The binder covered a patch of short strands and adjoining loops on amidophosphoribosyltransferase from Rhodobacterales, where hydrophobic side chains lay beside charged and polar ones. The target sequence may represent just one domain of the protein. All structures and binding effects described here were inferred by computation, and none was observed in an experiment.

Target sequence: MSATNPTTAQAATQTYQAPLRPMSLIGIFKGGDADRILMRNRGGDIVALVEGEPNDGLTLTEAGEGWAMVMEGATIHRLVIG

Starting binder, a 120-residue nanobody: QVQLVETGGGLVQAGGSLRLSCAASGNLSSFYLVGWFRQAPGKQRELVAAIFRDGPTNYADSVKGRFTISRDNTKGSVYLQMNSLKPEDTAVYYCAASSYGTSFSGLDYWGRGTQVTVSS

Predicted structure:
Amino acid sequence: MSATNPTTAQAATQTYQAPLRPMSLIGIFKGGDADRILMRNRGGDIVALVEGEPNDGLTLTEAGEGWAMVMEGATIHRLVIG
Amino acid sequence: QVQLVETGGGLVQAGGSLRLSCAASGNLSSFYLVGWFRQAPGKQRELVAAIFRDGPTNYADSVKGRFTISRDNTKGSVYLQMNSLKPEDTAVYYCAASSYGTSFSGLDYWGRGTQVTVSS
Repeated sequence: MSATNPTTAQAATQTYQAPLRPMSLIGIFKGGDADRILMRNRGGDIVALVEGEPNDGLTLTEAGEGWAMVMEGATIHRLVIG
Repeated sequence: QVQLVETGGGLVQAGGSLRLSCAASGNLSSFYLVGWFRQAPGKQRELVAAIFRDGPTNYADSVKGRFTISRDNTKGSVYLQMNSLKPEDTAVYYCAASSYGTSFSGLDYWGRGTQVTVSS
């Protein structure tokens, strides 16, 4: 008989990549020379973005009350707190 | 290796006040961003307040007007003054810090937390 099947469950596990909100807005900092935000990225890490300064392929382009516009490549995301 | 230590937690009656402190094995004034987060049982960790080295601050809506984050650059400490405490503020409070705001990880250092319990 063949050896134990090594990966069938693990192949199914590969299809469980996280489809939930991978990016979420945590906080907005106004009052300085540039707007800044704190957000959770797709990997679950908390990162800070300063308006116009790329970080991890993301750029904060605009922030308002409770929302931020974050550019990722050619895509612009509108993130809201919560 | 930087270690963050939170102090000032404890048991307090509703309407009371506590002051949390965050200190590092080095001086916290060198960190670009310092924040307070909290986690109640069964809930996700949430931002409470944060302060950048150059002054900007942010607060969760649930604590605005009651909590104040501040930095003492002479002592190298960051504080969270918590006033008008409610039972809903019961949680473990964590200090977190970032050495630079453009890094991928953002907040690289976390403390072990201090319990805050607000009794009604």

Residues were numbered sequentially along each chain, without an antibody numbering scheme. At the start, the binder's CDR2 lay over target Phe29 and Arg36, while CDR3 ran past target Ile46 and Asn55. Framework residues took part too, with binder Phe37 and Trp110 against target Ile46 and binder Leu47 against target Ile26. Each design mutated the running best, initially this starting nanobody, and was compared with it.

Design 1 changed Asn58 to Ala in CDR2. The asparagine had rested against target Gly27, Ile28 and Phe29 and hydrogen-bonded to the Ile28 backbone. Predicted binding was weaker, and the mutation was set aside. The variant could not be placed reliably on the target. Alanine's methyl group cannot form that hydrogen bond, which probably mattered in this sequence context.

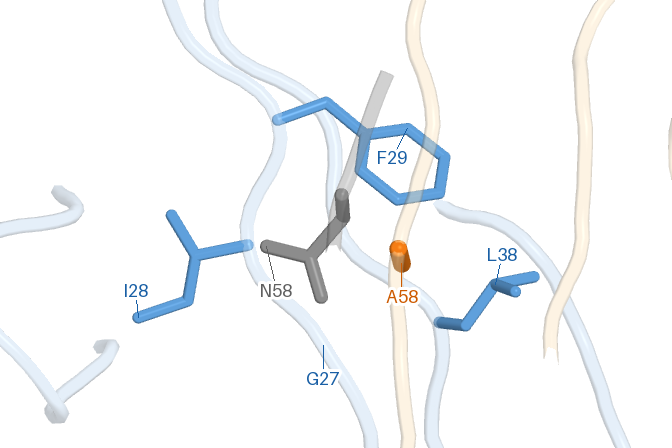
Binder Asn58 to Ala near target Gly27, Ile28 and Phe29, with the old side chain in gray, the new one in orange and target residues in blue. These views use one predicted model apiece and draw its polar contacts as dashes; the discussion ignores those that don't recur across predictions.

In design 2, Phe104 of CDR3, which had only grazed target Ile46, Val47 and Asn55, became Gln. The modelled interaction was essentially unchanged, so the running best stayed. Gln104 made a hydrogen bond to target Asn55 through its backbone. The aromatic ring had apparently contributed little, as its marginal contacts suggested.

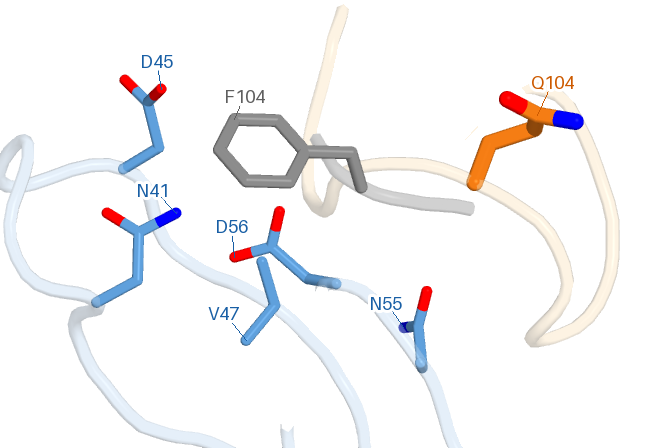
Binder Phe104 to Gln beside target Asp45, Val47 and Asn55.

Design 3 combined Tyr32 to Phe in CDR1 with Ser103 to Tyr, Gly106 to Ala and Leu107 to Val in CDR3. Tyr32 had brushed target Arg36, and the Ser103 backbone had bonded to target Asn55. Gly106 had shared a backbone hydrogen bond with target Ile46, against which Leu107 also lay. The result was a predicted loss, and the set was dropped. With no dependable model of the complex, no single mutation could be blamed, though the shorter, branched valine may have reached Ile46 less well.

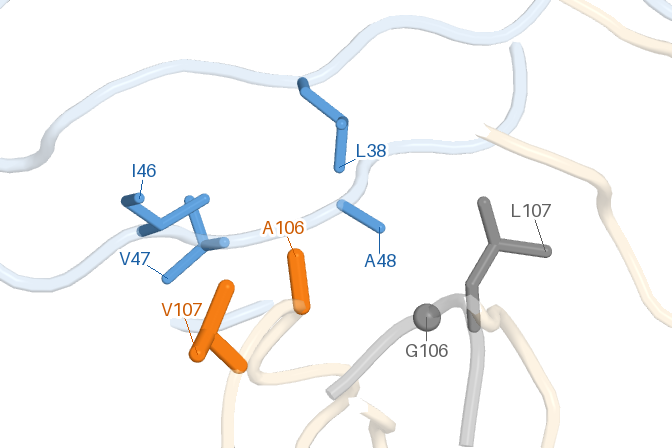
Binder Gly106 to Ala and Leu107 to Val near target Leu38, Ile46, Val47 and Ala48.

Design 4 took Tyr32 to Asn and Asp54 to Gln. Both faced target Arg36, the tyrosine touching it lightly and the CDR2 aspartate forming a salt bridge. The modelled interaction got weaker, and neither was kept. The variant's position was uncertain. Neutral glutamine cannot replace a charge pair, making the salt bridge a plausible cause, although Asp54 was never mutated alone.

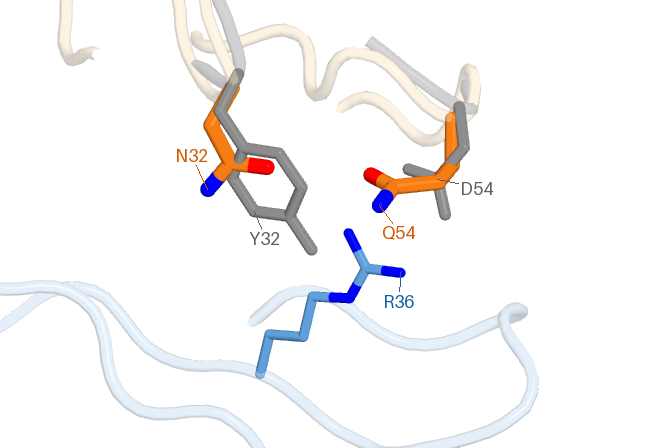
Binder Asp54 to Gln and Tyr32 to Asn near target Arg36, overlaid on the running best's pose.

Design 5 changed Thr102 to Arg in CDR3, where the threonine's backbone had hydrogen-bonded to target Asn55. Predicted binding stayed about level, and the starting nanobody remained the running best. No trustworthy arrangement emerged to show whether the long, positive side chain had found a partner.

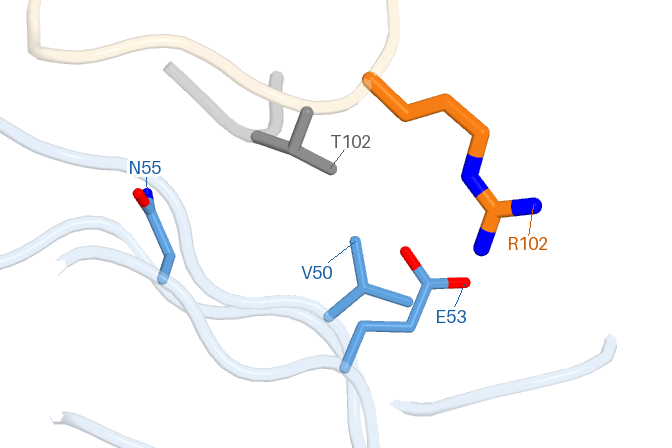
Binder Thr102 to Arg near target Val50, Glu53 and Asn55, overlaid on the running best's pose.

Design 6 paired Asn58 to Trp with Ser103 to Tyr. Asn58 had contacted the target stretch from Gly27 to Phe29, and the Ser103 backbone had bonded to target Asn55. A predicted loss followed, and the pair was discarded. The new contacts could not be established. Tryptophan would have given up the asparagine's hydrogen bond, and either large ring might have crowded a site that had held a small residue.

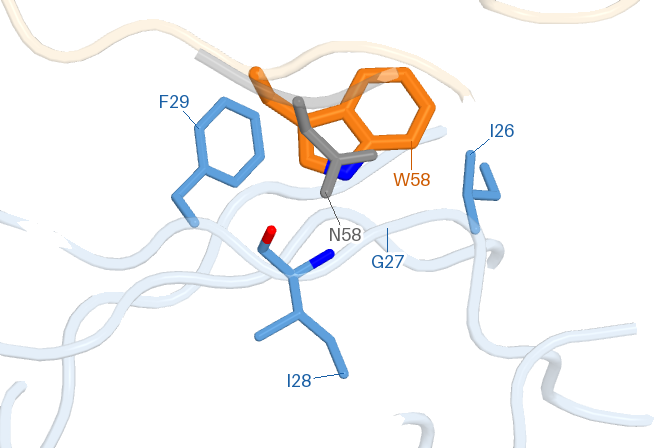
Binder Asn58 to Trp beside target Ile26, Gly27, Ile28 and Phe29.

Design 7 carried Phe52 to Met and Thr57 to Val in CDR2, plus Phe104 to Leu and Leu107 to Gln. Phe52 had sat against target Phe29 and Arg36, and Leu107 against target Ile46. Thr57 had merely skimmed target Phe29, as Phe104 had target Ile46, Val47 and Asn55. Binding was predicted to be weaker, leaving the running best in place. The model did not settle on a binding mode. An aromatic ring suits both a neighboring phenylalanine and the flat face of an arginine, so losing Phe52 may have hurt, as may placing a polar group beside Ile46.

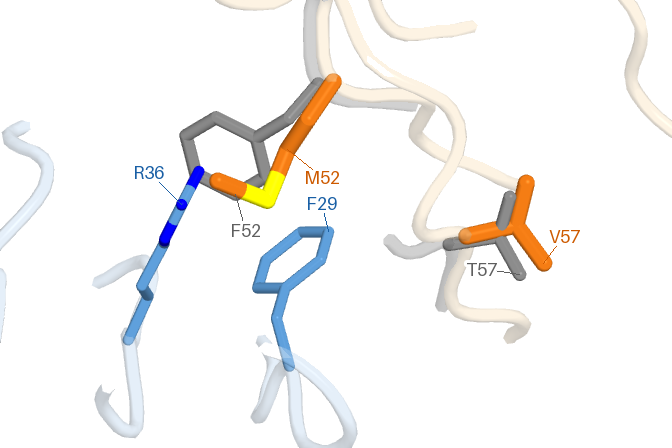
Binder Phe52 to Met and Thr57 to Val near target Phe29 and Arg36, overlaid on the running best's pose.

Design 8 changed Leu33 to Asn in CDR1 and Phe104 to Tyr. The leucine had leaned on target Leu38, while the phenylalanine had made only glancing contact around target Val47. Here the modelled interaction got weaker, and both were rejected. No reliable complex was obtained. Since position 104 had tolerated glutamine, the polar replacement for Leu33 seemed the likelier cause.

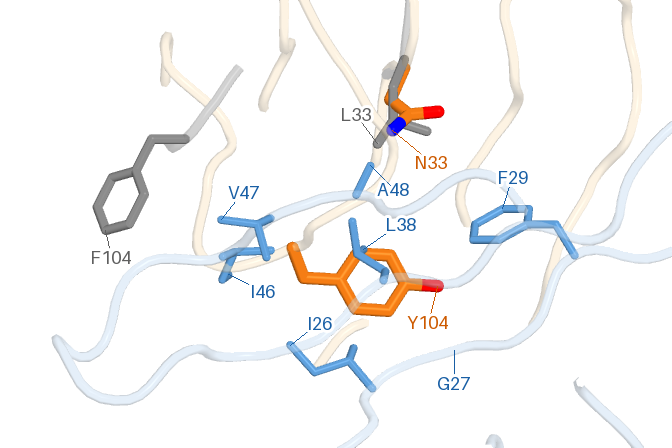
Binder Phe104 to Tyr and Leu33 to Asn near target Phe29, Leu38, Ile46 and Val47, overlaid on the running best's pose.

Design 9 made the mutations Phe52 to Glu, Phe104 to Ile, Ser105 to Gly and Leu107 to Met. Phe52 had contacted target Phe29 and Arg36, and Leu107 target Ile46, while Phe104 and Ser105 had been loosely adjacent to target Ile46 and Val47. Predicted binding was weaker, so none went forward. The docking was unresolved. Glutamate might have paired with Arg36 but would have been a poor neighbor for Phe29, and glycine may have loosened CDR3.

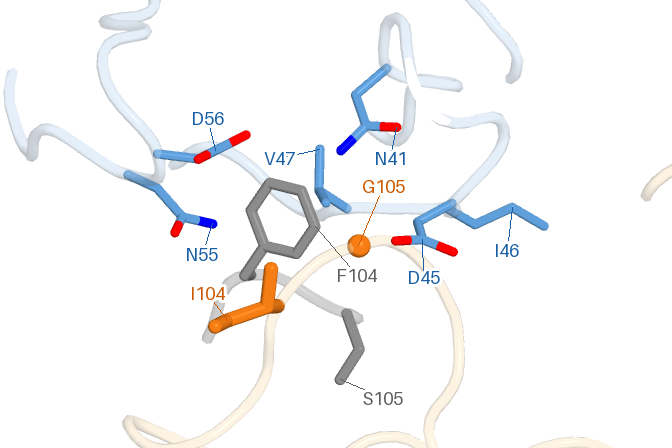
Binder Phe104 to Ile and Ser105 to Gly near target Ile46, Val47 and Asn55, overlaid on the running best's pose.

Design 10 brought together Leu28 to Ile in CDR1, Asn58 to Ala, Phe104 to Gln and Gly106 to Ser. Binder Leu28 had no persistent target contact, and Phe104 only faint ones. Asn58 had hydrogen-bonded to the backbone of target Ile28, and Gly106 to that of target Ile46. This gave a predicted gain and became the running best, with all four mutations carried forward.

Ala58 now touched target Phe29, Ser106 lay against target Val47, and binder Ser105 gained a backbone-to-backbone hydrogen bond with target Ala48. Binder Ile28 and Gln104 had no lasting contacts. CDR3 may have settled differently along the target strand, making the Asn58 bond dispensable. On their own, Ala58 had been a predicted loss and Gln104 neutral, but no design isolated the source of the improvement.

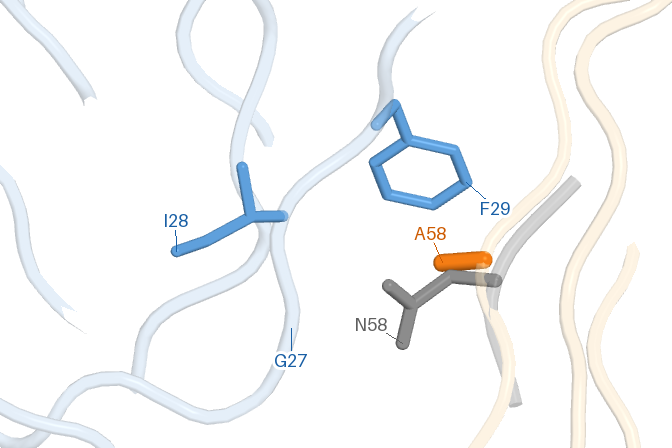
Binder Asn58 to Ala beside target Gly27, Ile28 and Phe29.

Design 11 changed Leu33 to Asp. In the new running best, this binder leucine rested on target Phe29. Predicted binding was much weaker, and the leucine was retained. The variant had no well-defined placement. Burying a carboxylate against an aromatic ring costs hydration and offers little in return, so the position probably needed a nonpolar side chain that fitted there.

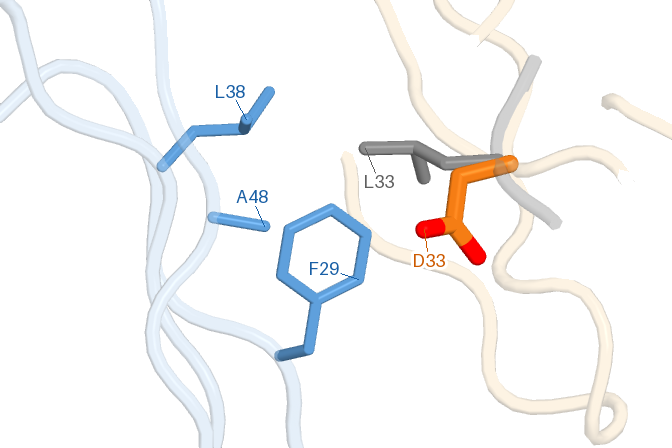
Binder Leu33 to Asp near target Phe29, Leu38 and Ala48, overlaid on the running best's pose.

In design 12, Leu107 became His. The leucine had nestled against target Leu38 and Ile46 and shared a backbone hydrogen bond with Ile46. The predicted loss was large, and the running best stood. Although no credible pose was available, a flat, polar ring was probably a poor match for these aliphatic neighbors.

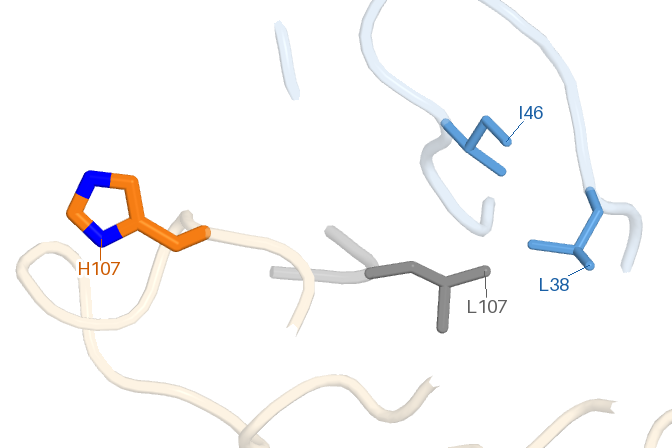
Binder Leu107 to His near target Leu38 and Ile46, overlaid on the running best's pose.

Design 13 combined Leu33 to Ile, Phe52 to Met, Ser106 to His and Leu107 to Val. Leu33 and Phe52 had both met target Phe29, with Phe52 also reaching target Arg36. Ser106 had touched target Val47, and Leu107 target Leu38 and Ile46. The modelled interaction got far weaker, and the set was abandoned. Its geometry remained undetermined. Three of the mutations preserved hydrophobicity, hinting that shape mattered too, although the bulky histidine could also have been responsible.

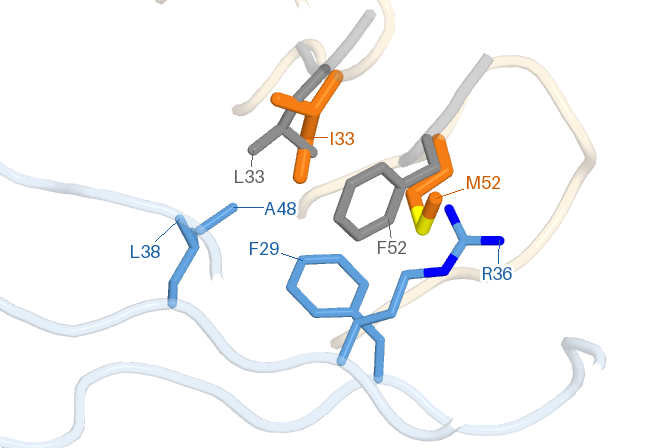
Binder Leu33 to Ile and Phe52 to Met near target Phe29, Arg36 and Leu38, overlaid on the running best's pose.

Design 14 changed Pro56 to Gln, Thr57 to Val and Ala58 to Tyr in CDR2, along with Ser106 to Leu. Pro56 had lain against target Gly31 and Arg36, and Thr57 had lightly met target Ile28, Phe29 and Lys30. Ala58 had contacted target Phe29, and Ser106 target Val47. A large predicted loss left the running best unchanged. The complex could not be modelled with confidence. Removing proline may have relaxed the CDR2 turn, and the bigger residues at 58 and 106 may have lacked room.

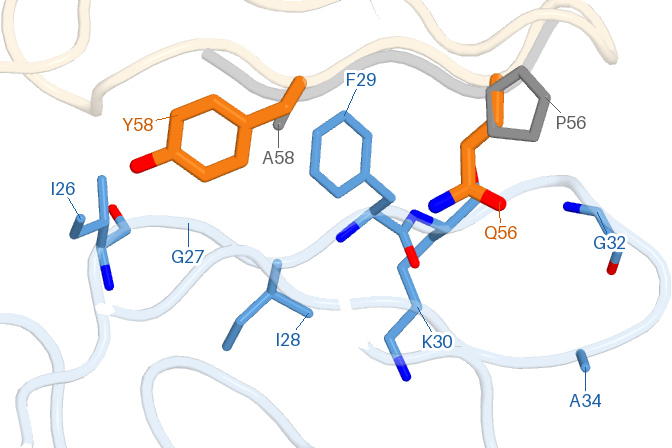
Binder Pro56 to Gln and Ala58 to Tyr near the target stretch from Ile26 to Lys30, overlaid on the running best's pose.

Design 15 changed Ser99 to Arg and Tyr100 to Arg, at CDR3 positions that had made no consistent contact with the target. Predicted binding was much stronger, and this became the running best with both arginines kept. Neither arginine held a steady contact, and the new interaction lay elsewhere, between binder Leu47 and target Leu38. The contacts did not explain a gain this large. An effect on loop shape or long-range electrostatics was possible, and the two mutations were not tested separately.

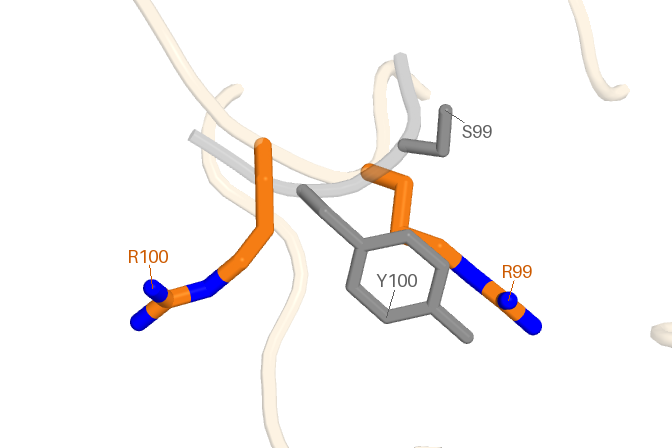
Binder Ser99 to Arg and Tyr100 to Arg, with no target residue close enough to be drawn.

Design 16 changed Thr102 to Arg, at a point where the threonine hydrogen-bonded to target Glu53. The modelled interaction got stronger, and the mutation joined the running best. Arg102 formed salt bridges with target Asp33 and Glu53 and lay against target Val50, though it also came near the like charge of target Arg36. Binder Pro56 gained contact with target Phe29, while binder Ser105 lost its packing against target Ala48 but kept the backbone bond. The acidic partners probably outweighed the repulsion. The same mutation had made no clear difference in design 5, so its value seemed to depend on the intervening mutations, perhaps through the positioning of CDR3.

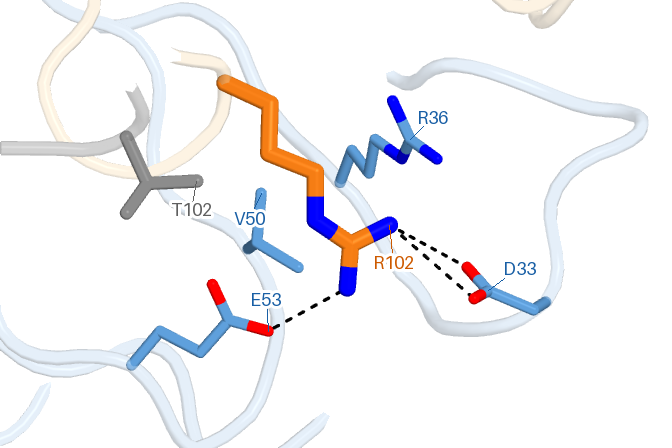
Binder Thr102 to Arg among target Asp33, Arg36, Val50 and Glu53.

Design 16 was the best overall, with a confidently modelled interface and far stronger predicted binding than the start. It carried Leu28 to Ile, Asn58 to Ala, Ser99 to Arg, Tyr100 to Arg, Thr102 to Arg, Phe104 to Gln and Gly106 to Ser.

Final sequence: QVQLVETGGGLVQAGGSLRLSCAASGNISSFYLVGWFRQAPGKQRELVAAIFRDGPTAYADSVKGRFTISRDNTKGSVYLQMNSLKPEDTAVYYCAASRRGRSQSSLDYWGRGTQVTVSS

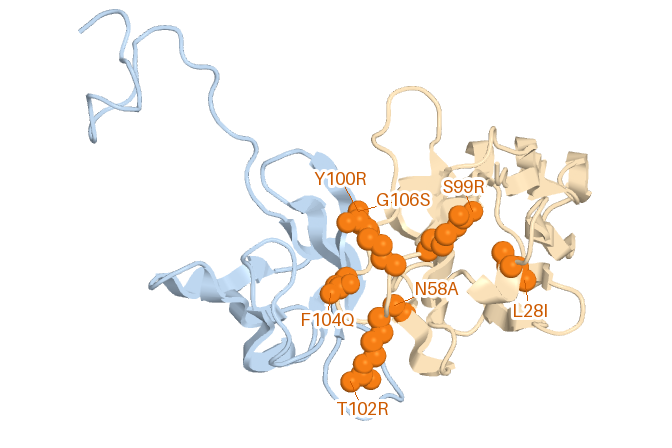
The whole final complex, with the target in pale blue, the binder in pale orange and the side chains that differ from the start as orange spheres.

Taken together, the predictions favored close nonpolar cover over two parts of the target. Target Phe29 was surrounded by binder Leu33, Ala50, Phe52, Pro56 and Ala58, while target Ile26, Leu38 and Ile46 were covered by binder Leu107 and the unmutated framework residues Phe37, Leu47 and Trp110. Backbone hydrogen bonds joined binder Thr57 to target Lys30, binder Ser105 to target Ala48 and binder Leu107 to target Ile46. Among charged positions, the models favored an acid at binder 54 facing target Arg36 and, once the other mutations were present, arginine at binder 102 facing target Asp33 and Glu53. The arginine pair at binder 99 and 100 was also favored, for reasons that remained unclear, and binder 104 needed no aromatic ring.

The clearest things to avoid, each a large predicted loss on its own, were aspartate at binder 33 and histidine at binder 107, both positions where leucine was preferred. On less direct evidence from combined mutations, the predictions also argued against replacing binder Phe52, Asp54 or Pro56, and against bulky side chains at binder 58, 103 and 106.